# Shaping a minibinder against a VRR-NUC domain protein

The target was a VRR-NUC domain-containing protein from Pectinatus.

Target sequence: MLERDLEHKFKKEVQKRLNAFVWKFVSPGIAGVPDRLVILPNGRCIFAELKKEGETLRPLQLYRRQQLQKMGMAVWVIDSNEKIREFINAYKV

Starting binder: DEEDEEDEEDEEDEEEEQAELIQIAMHVATVAILAAMQNGASPSSVRDGVRLLRRLYRLAQRNPKVPDPRLAQFQRIIDVIERLFRRFLRRRQQ

In silico complex, binder last:
């Protein structure tokens, strides 16, 4: 499965099922930041990193995830259709 | 995973990166709070967002690489957010 297909499915399913904003996130001043931002209607904000099936976080991405989590931010790695379903289940009302 | 001299330089780089990441997180939290109030989310959900924003602000205050003008800007944003939240609470009491 191409990463682009997973990105489209994540955005479509999350926007539809969670009534959420799903934005591509770009941080020009700092590397390794997750590349998607999800804003739920209840005000939760979640970072998401999209990966092709079989890929894992690079060391810098893992470090950024740990930094964000320590600050109290939620960070998910989405690398499969199963992960999309898990994400939706975690945040559905 | 780096040596002693890189450790000192890495520590300064980490503070700068932390400062930027905190500011990013604060902007994200602000947008989420505003969206929650716009969407009529529960008061407890909005309050959780405000608590996160204030936690992030405290982290920013402790980081020497966050410039004073930036802290002042975030303080103004927080003041506005808290006023909007008080108004949000009053409307739900009516």
């Amino acid at each position: 499965m191409l990463e682009r297909d997973l990105e489209h499915k994540f955005k479509k399913e999350v926007q539809k099922r969670l009534n959420a904003f799903v934005w591509k996130f770009v941080s020009p001043g700092i590397a390794g930041v997750p590349d998607r931002l999800v804003i739920l209607p209840n005000g939760r904000c979640i970072f998401a990193e999209l990966k092709k099936e079989g890929e894992t976080l690079r060391p810098l991405q893992l470090y950024r995830r740990q930094q964000l989590q320590k600050m109290g931010m939620a960070v998910w790695v989405i690398d499969s259709n199963e992960k999309i379903r898990e994400f939706i289940n975690a945040y559905k009302v | 995973d780096e040596e002693d001299e890189e450790d000192e330089e890495d520590e300064e780089d980490e503070e700068e990166e932390q400062a930027e990441l905190i500011q990013i997180a604060m902007h994200v939290a602000t947008v989420a709070i505003l969206a929650a109030m716009q969407n009529g989310a529960s008061p407890s959900s909005v309050r959780d967002g405000v608590r996160l924003l204030r936690r992030l602000y405290r982290l920013a205050q402790r980081n020497p690489k966050v410039p004073d003008p930036r802290l002042a800007q975030f303080q103004r944003i927080i003041d506005v957010i808290e006023r909007l939240f008080r108004r949000f609470l009053r409307r739900r009491q009516q």

Every structure and outcome here came from computational prediction, not from an assay.

## The binder's two helices

Round one changed leucine 52 to tyrosine and arginine 55 to leucine, and binding was predicted to weaken sharply. From the binder's second helix, Leu52 had rested against the target's Gly72 and Met73, while Arg55 had touched Met71 and hydrogen-bonded to the Lys70 backbone. The variant could not be placed reliably, and either the bulkier ring or the loss of arginine might have been responsible.

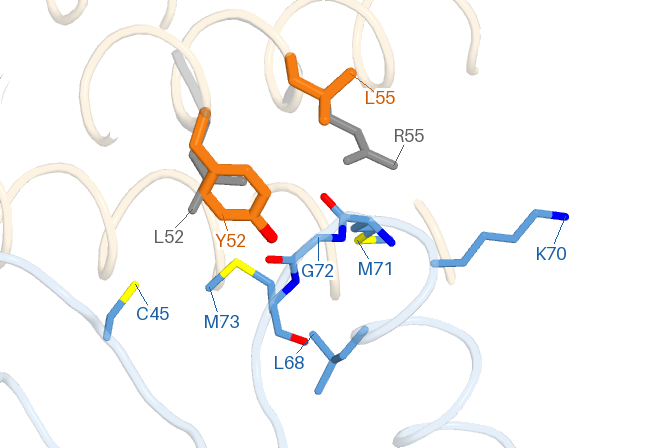
Tyr52 and Leu55 overlaid on the earlier pose near target Lys70, Met71, Gly72 and Met73, with old side chains gray, new ones orange and target residues blue. In every panel, a dashed line is a polar contact in that particular model; the text follows the consensus of the predictions, so the two can differ.

Round two changed only arginine 55 to valine. The modelled complex was likely much looser than with the working design, and its arrangement was uncertain. Valine cannot reach as far or offer a side-chain hydrogen bond, and its branched shape suits helices poorly, any of which could have mattered.

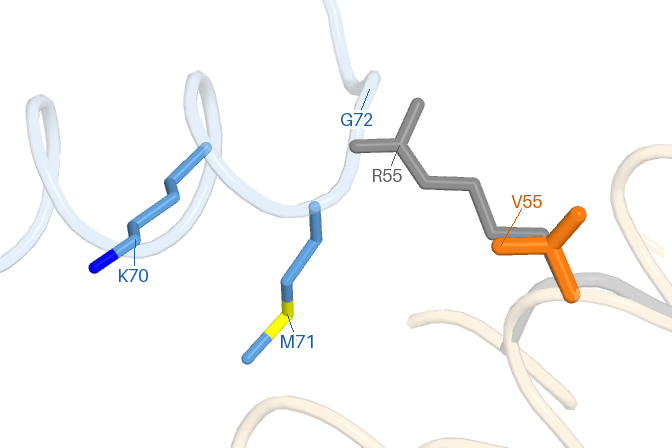
Valine replacing Arg55, overlaid on the earlier pose beside target Lys70, Met71 and Gly72.

In round three, swapping valine 28 to isoleucine and alanine 32 to valine severely impaired predicted binding. On the first helix, Val28 had met the target's Leu37 and Cys45, and Ala32 its Ile39, Gly43 and Cys45. No dependable pose emerged, suggesting little spare room against these strands.

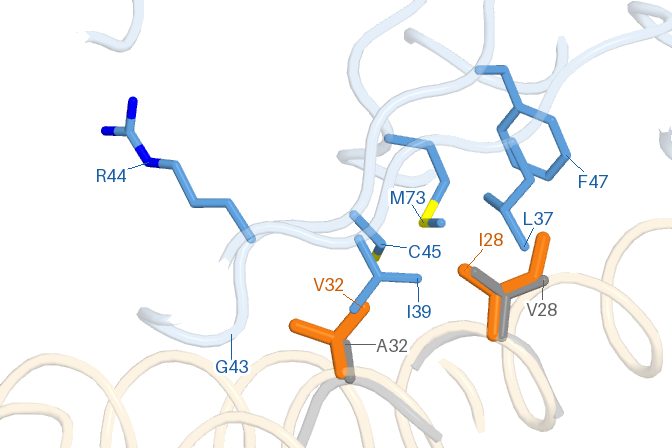
Ile28 and Val32 overlaid on the earlier pose among target Leu37, Ile39, Gly43 and Cys45.

Round four's variant, glutamine 18 to threonine with leucine 52 to lysine, was expected to bind on par with the working design. Gln18 had only grazed the target's Gln67 and Met71, whereas Thr18 hydrogen-bonded to Gln67. Lys52 traded leucine's nonpolar contacts for a hydrogen bond to the target's Gly72 backbone. Ala36 lost its contact with target Asn42, and Arg55 its hydrogen bond, so gains and losses may have cancelled. Neither swap was kept.

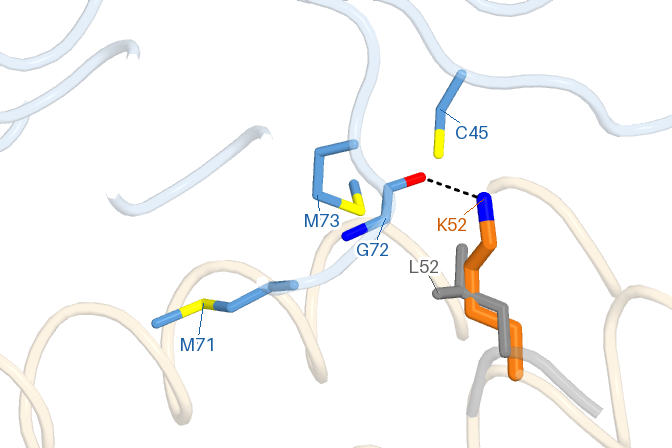
Lysine replacing Leu52 beside target Met71, Gly72 and Met73.

When round five changed valine 28 to lysine, predicted binding fell steeply and the binder had no trustworthy placement. Valine's neighbours on the target, Leu37 and Cys45, made a greasy surface that probably could not accommodate a long, charged side chain.

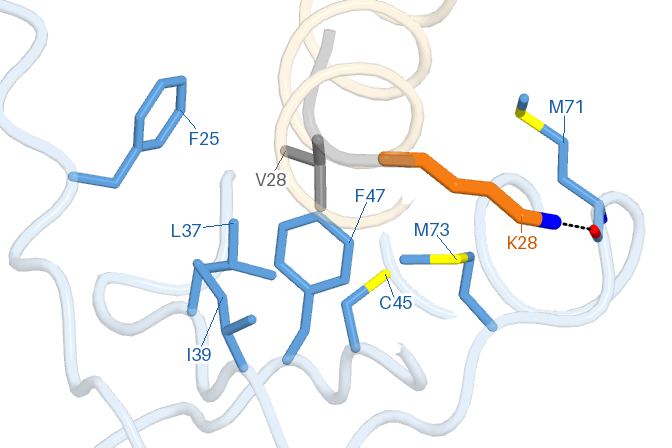
Lysine replacing Val28 near target Leu37, Cys45 and Phe47.

Round six combined leucine 21 to phenylalanine with leucine 52 to methionine, giving a complex predicted to be far looser. Leu21, on the first helix, had nestled among the target's Ile30, Gln67, Leu68 and Met71. A rigid ring might not have fitted there, but the pose was unresolved and Met52 could have shared the blame.

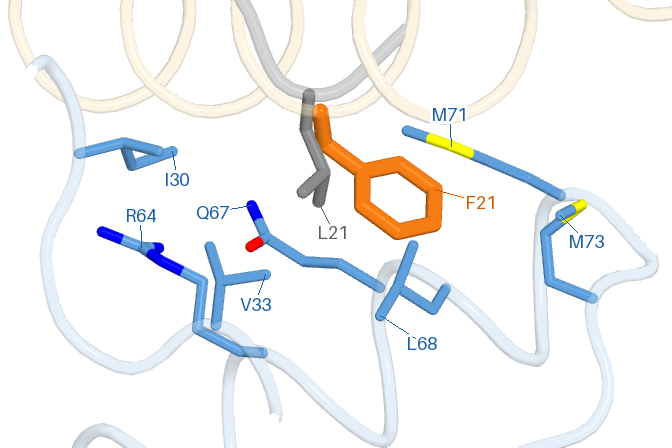
Phenylalanine replacing Leu21, overlaid on the earlier pose near target Ile30, Gln67, Leu68 and Met71.

## Around the target's Asn42 loop and Met71 helix

In round seven, swapping aspartate 1 to asparagine and serine 45 to aspartate boosted predicted binding. Position 1 made no lasting target contact in either form. Asp45, on the second helix, lay against the target's Asn42 just as serine had, and Leu21 lost touch with target Ile30. The contacts did not explain the gain, but both swaps entered the working design.

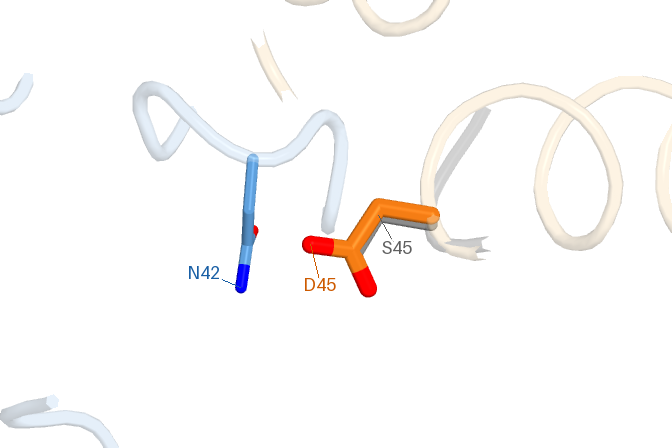
Aspartate replacing Ser45 beside target Asn42.

Round eight paired leucine 21 to phenylalanine with alanine 36 to asparagine, and the variant was expected to bind much more weakly. Leu21 had been leaning on the target's Gln67, Leu68 and Met71, while Ala36 skimmed Pro41, Asn42 and Gly43. Again no credible pose appeared. Suspicion of Phe21 grew, though it had not been tested alone.

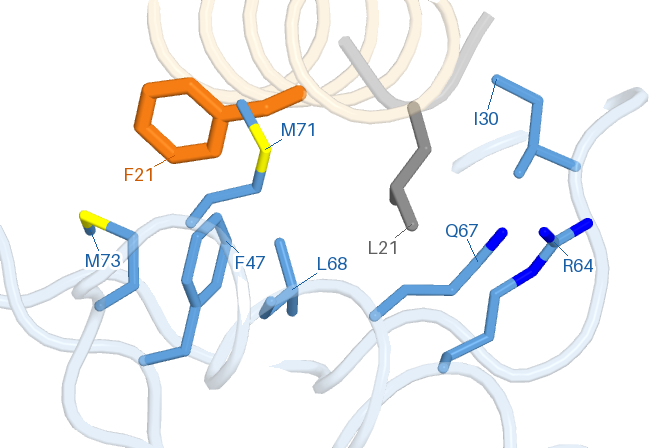
Phenylalanine replacing Leu21 among target Gln67, Leu68, Met71 and Met73.

With alanine 32 changed to phenylalanine and alanine 36 to glycine in round nine, binding was predicted to drop heavily, and the pose became unreliable. Ala32 had sat close to the target's Ile39, Gly43 and Cys45, where an aromatic ring could plausibly have forced the chains apart. Glycine might also have loosened the helix.

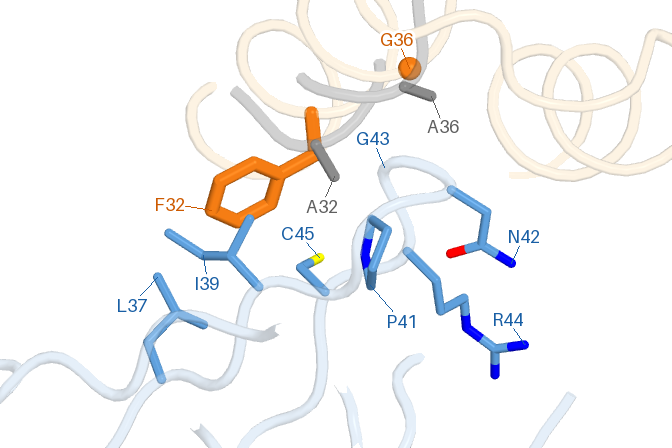
Phe32 and Gly36 near target Ile39, Pro41, Asn42, Gly43 and Cys45.

Round ten changed alanine 35 to valine, and the computed complex was likely tighter. From the first helix, alanine had only brushed the target's Ile39 and Pro41, but valine pressed against the target's Phe21 and Ile39. Binder Val31 took up contact with Ile39 as Ala32 gave it up, and Leu21 regained Ile30. The added methyl groups seemed to fill unused hydrophobic space, and Val35 was carried forward.

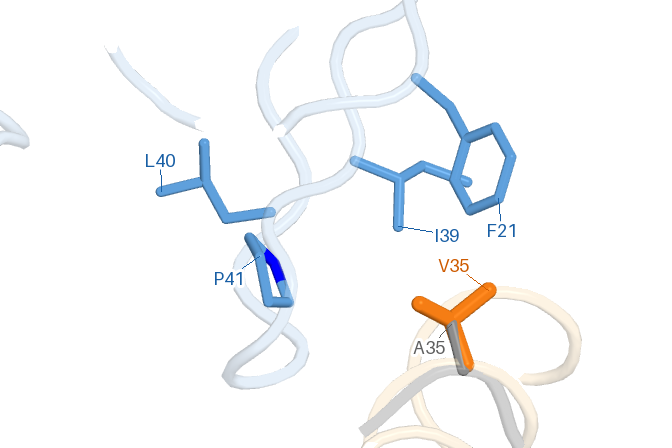
Valine replacing Ala35 beside target Phe21, Ile39 and Pro41.

In round eleven, swapping leucine 21 to methionine and arginine 55 to glutamate badly impaired predicted binding, leaving no convincing pose. Methionine offered a more flexible shape where leucine had fitted against the target's Ile30, Gln67, Leu68 and Met71. Glutamate reversed a charge and could not donate arginine's hydrogen bond to the Lys70 backbone. Their effects could not be separated.

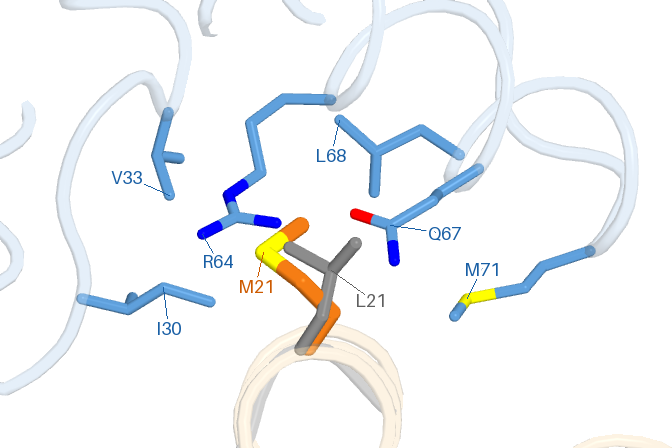
Methionine replacing Leu21, overlaid on the earlier pose near target Ile30, Gln67, Leu68 and Met71.

## The target's strands and their surroundings

Round twelve's variant, alanine 32 to glycine with glycine 49 to histidine, was expected to bind more strongly. Gly32 kept only a light touch on the target's Gly43 and Cys45. On the second helix, where Gly49 had made no consistent contact, His49 hydrogen-bonded to the target's Asn42 backbone and lay along Gly43 and Arg44.

Elsewhere, binder Val28 reached Met73 and Asn39 bonded to the Pro41 backbone, while Val31 left Ile39, Val35 left Phe21 and Asp45 left Asn42. Trimming one helix while extending from the other may have reseated the binder, though neither swap could be credited alone. Both joined the working design.

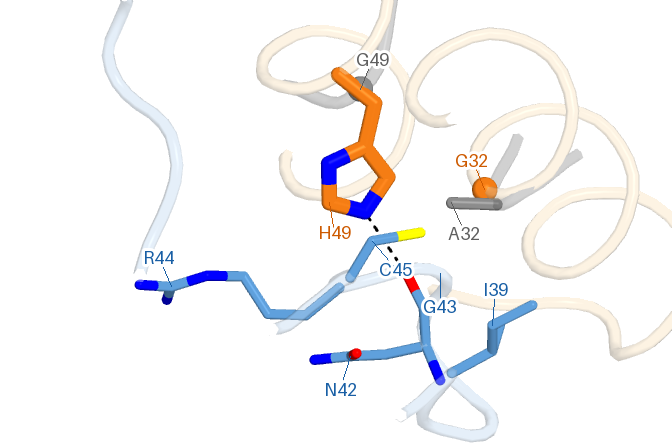
Gly32 and His49 beside target Asn42, Gly43, Arg44 and Cys45.

Round thirteen introduced glutamate 17 to tyrosine and isoleucine 22 to tyrosine, and predicted binding stayed about the same. On the first helix, Tyr17 still touched the target's Ile30 but gave up glutamate's salt bridge to Arg64, and Tyr22 met Met71 as isoleucine had. Binder Val28 gained target Phe25, while Ala41 lost Asn42. These positions apparently had room for rings, but the pair was not adopted.

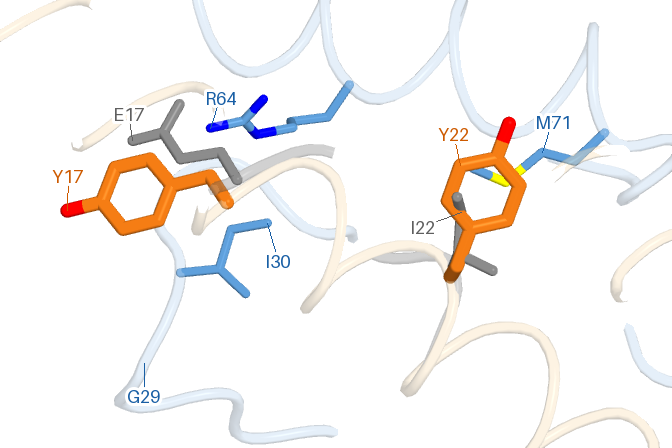
Tyr17 and Tyr22 near target Ile30, Arg64 and Met71.

Round fourteen changed glycine 32 to lysine, and the complex was predicted to be much looser, with no well-defined pose. Lysine put length and charge where glycine had just cleared the target's Gly43 and Cys45. Together with the valine and phenylalanine variants, this pointed to a cramped site.

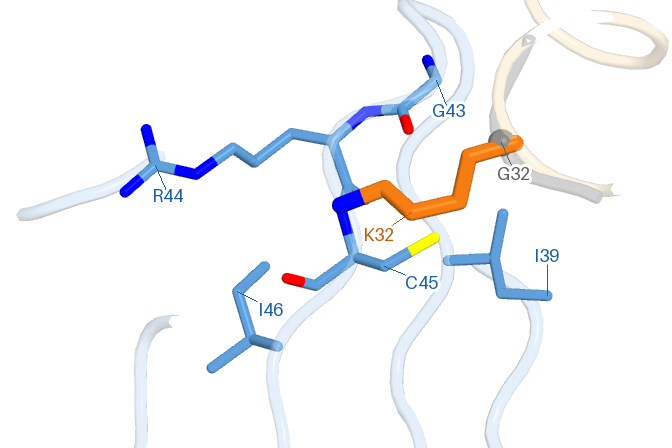
Lysine replacing Gly32, overlaid on the earlier pose near target Ile39, Gly43 and Cys45.

In round fifteen, swapping alanine 36 to glycine left predicted binding essentially unaltered. Both residues merely skirted the target's Pro41, Asn42 and Gly43. Val35 recovered target Phe21, and hydrogen bonds appeared from Asp45 to Asn42 and from His49 to the Arg44 backbone, without a net benefit. Ala36 stayed. The result made Phe32 the likelier culprit in round nine, although the working design had since changed.

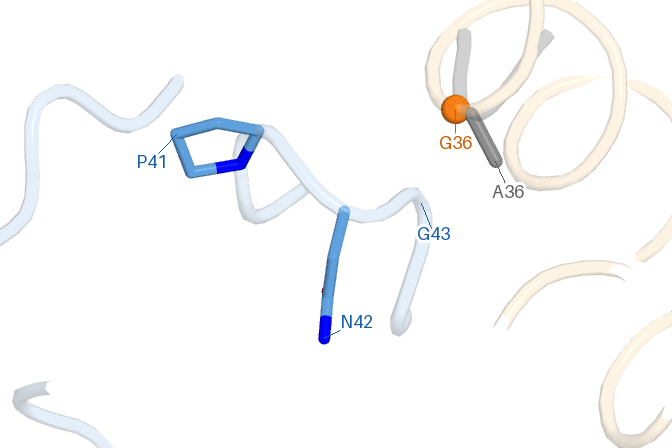
Glycine replacing Ala36 beside target Pro41, Asn42 and Gly43.

Round sixteen's variant, leucine 21 to glutamate with alanine 36 to serine, was expected to bind far more weakly and could not be positioned with confidence. Serine was a modest change at a lightly engaged position. Placing a charge among the target's Ile30, Leu68 and Met71 seemed the more probable cause.

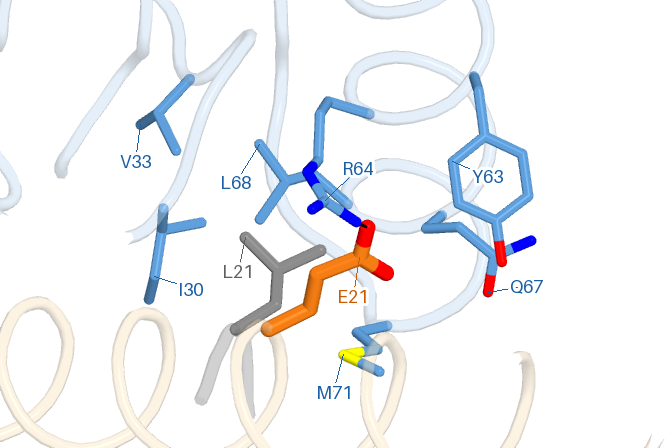
Glutamate replacing Leu21 near target Ile30, Gln67, Leu68 and Met71.

## What this target wants

The best design was the one from round twelve, carrying Asn1, Gly32, Val35, Asp45 and His49. It had a confidently modelled interface and was predicted to bind far better than the starting binder.

Final binder: NEEDEEDEEDEEDEEEEQAELIQIAMHVATVGILVAMQNGASPSDVRDHVRLLRRLYRLAQRNPKVPDPRLAQFQRIIDVIERLFRRFLRRRQQ

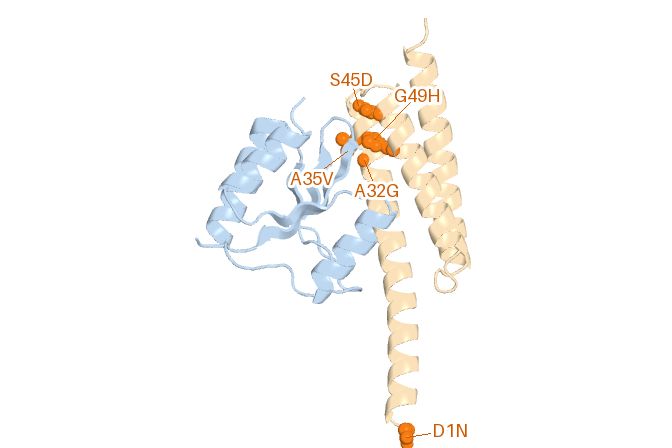
The final complex, with the target pale blue, the binder pale orange and side chains that differ from the start as orange spheres.

The predictions favored a closely fitted nonpolar face on the binder's first helix: leucine at 21 against the target's Ile30, Leu68 and Met71, valine at 28 against Leu37, Cys45 and Met73, and valine at 35 against Ile39 and Pro41. Position 32 suited glycine or alanine. On the second helix, Leu52 and Leu56 covered the target's Met71 to Met73 stretch, and His49, introduced alongside Gly32, supplied a hydrogen bond to the Asn42 backbone.

The predictions also favored keeping Arg55, although it made no clear contact in the final model, so its role remained uncertain. Positions 17, 18, 22 and 36 accepted some substitutions, as did 52 with lysine. The things to avoid were lysine at 28, anything larger than alanine at 32, and replacing Leu21, though that last warning rested entirely on paired swaps.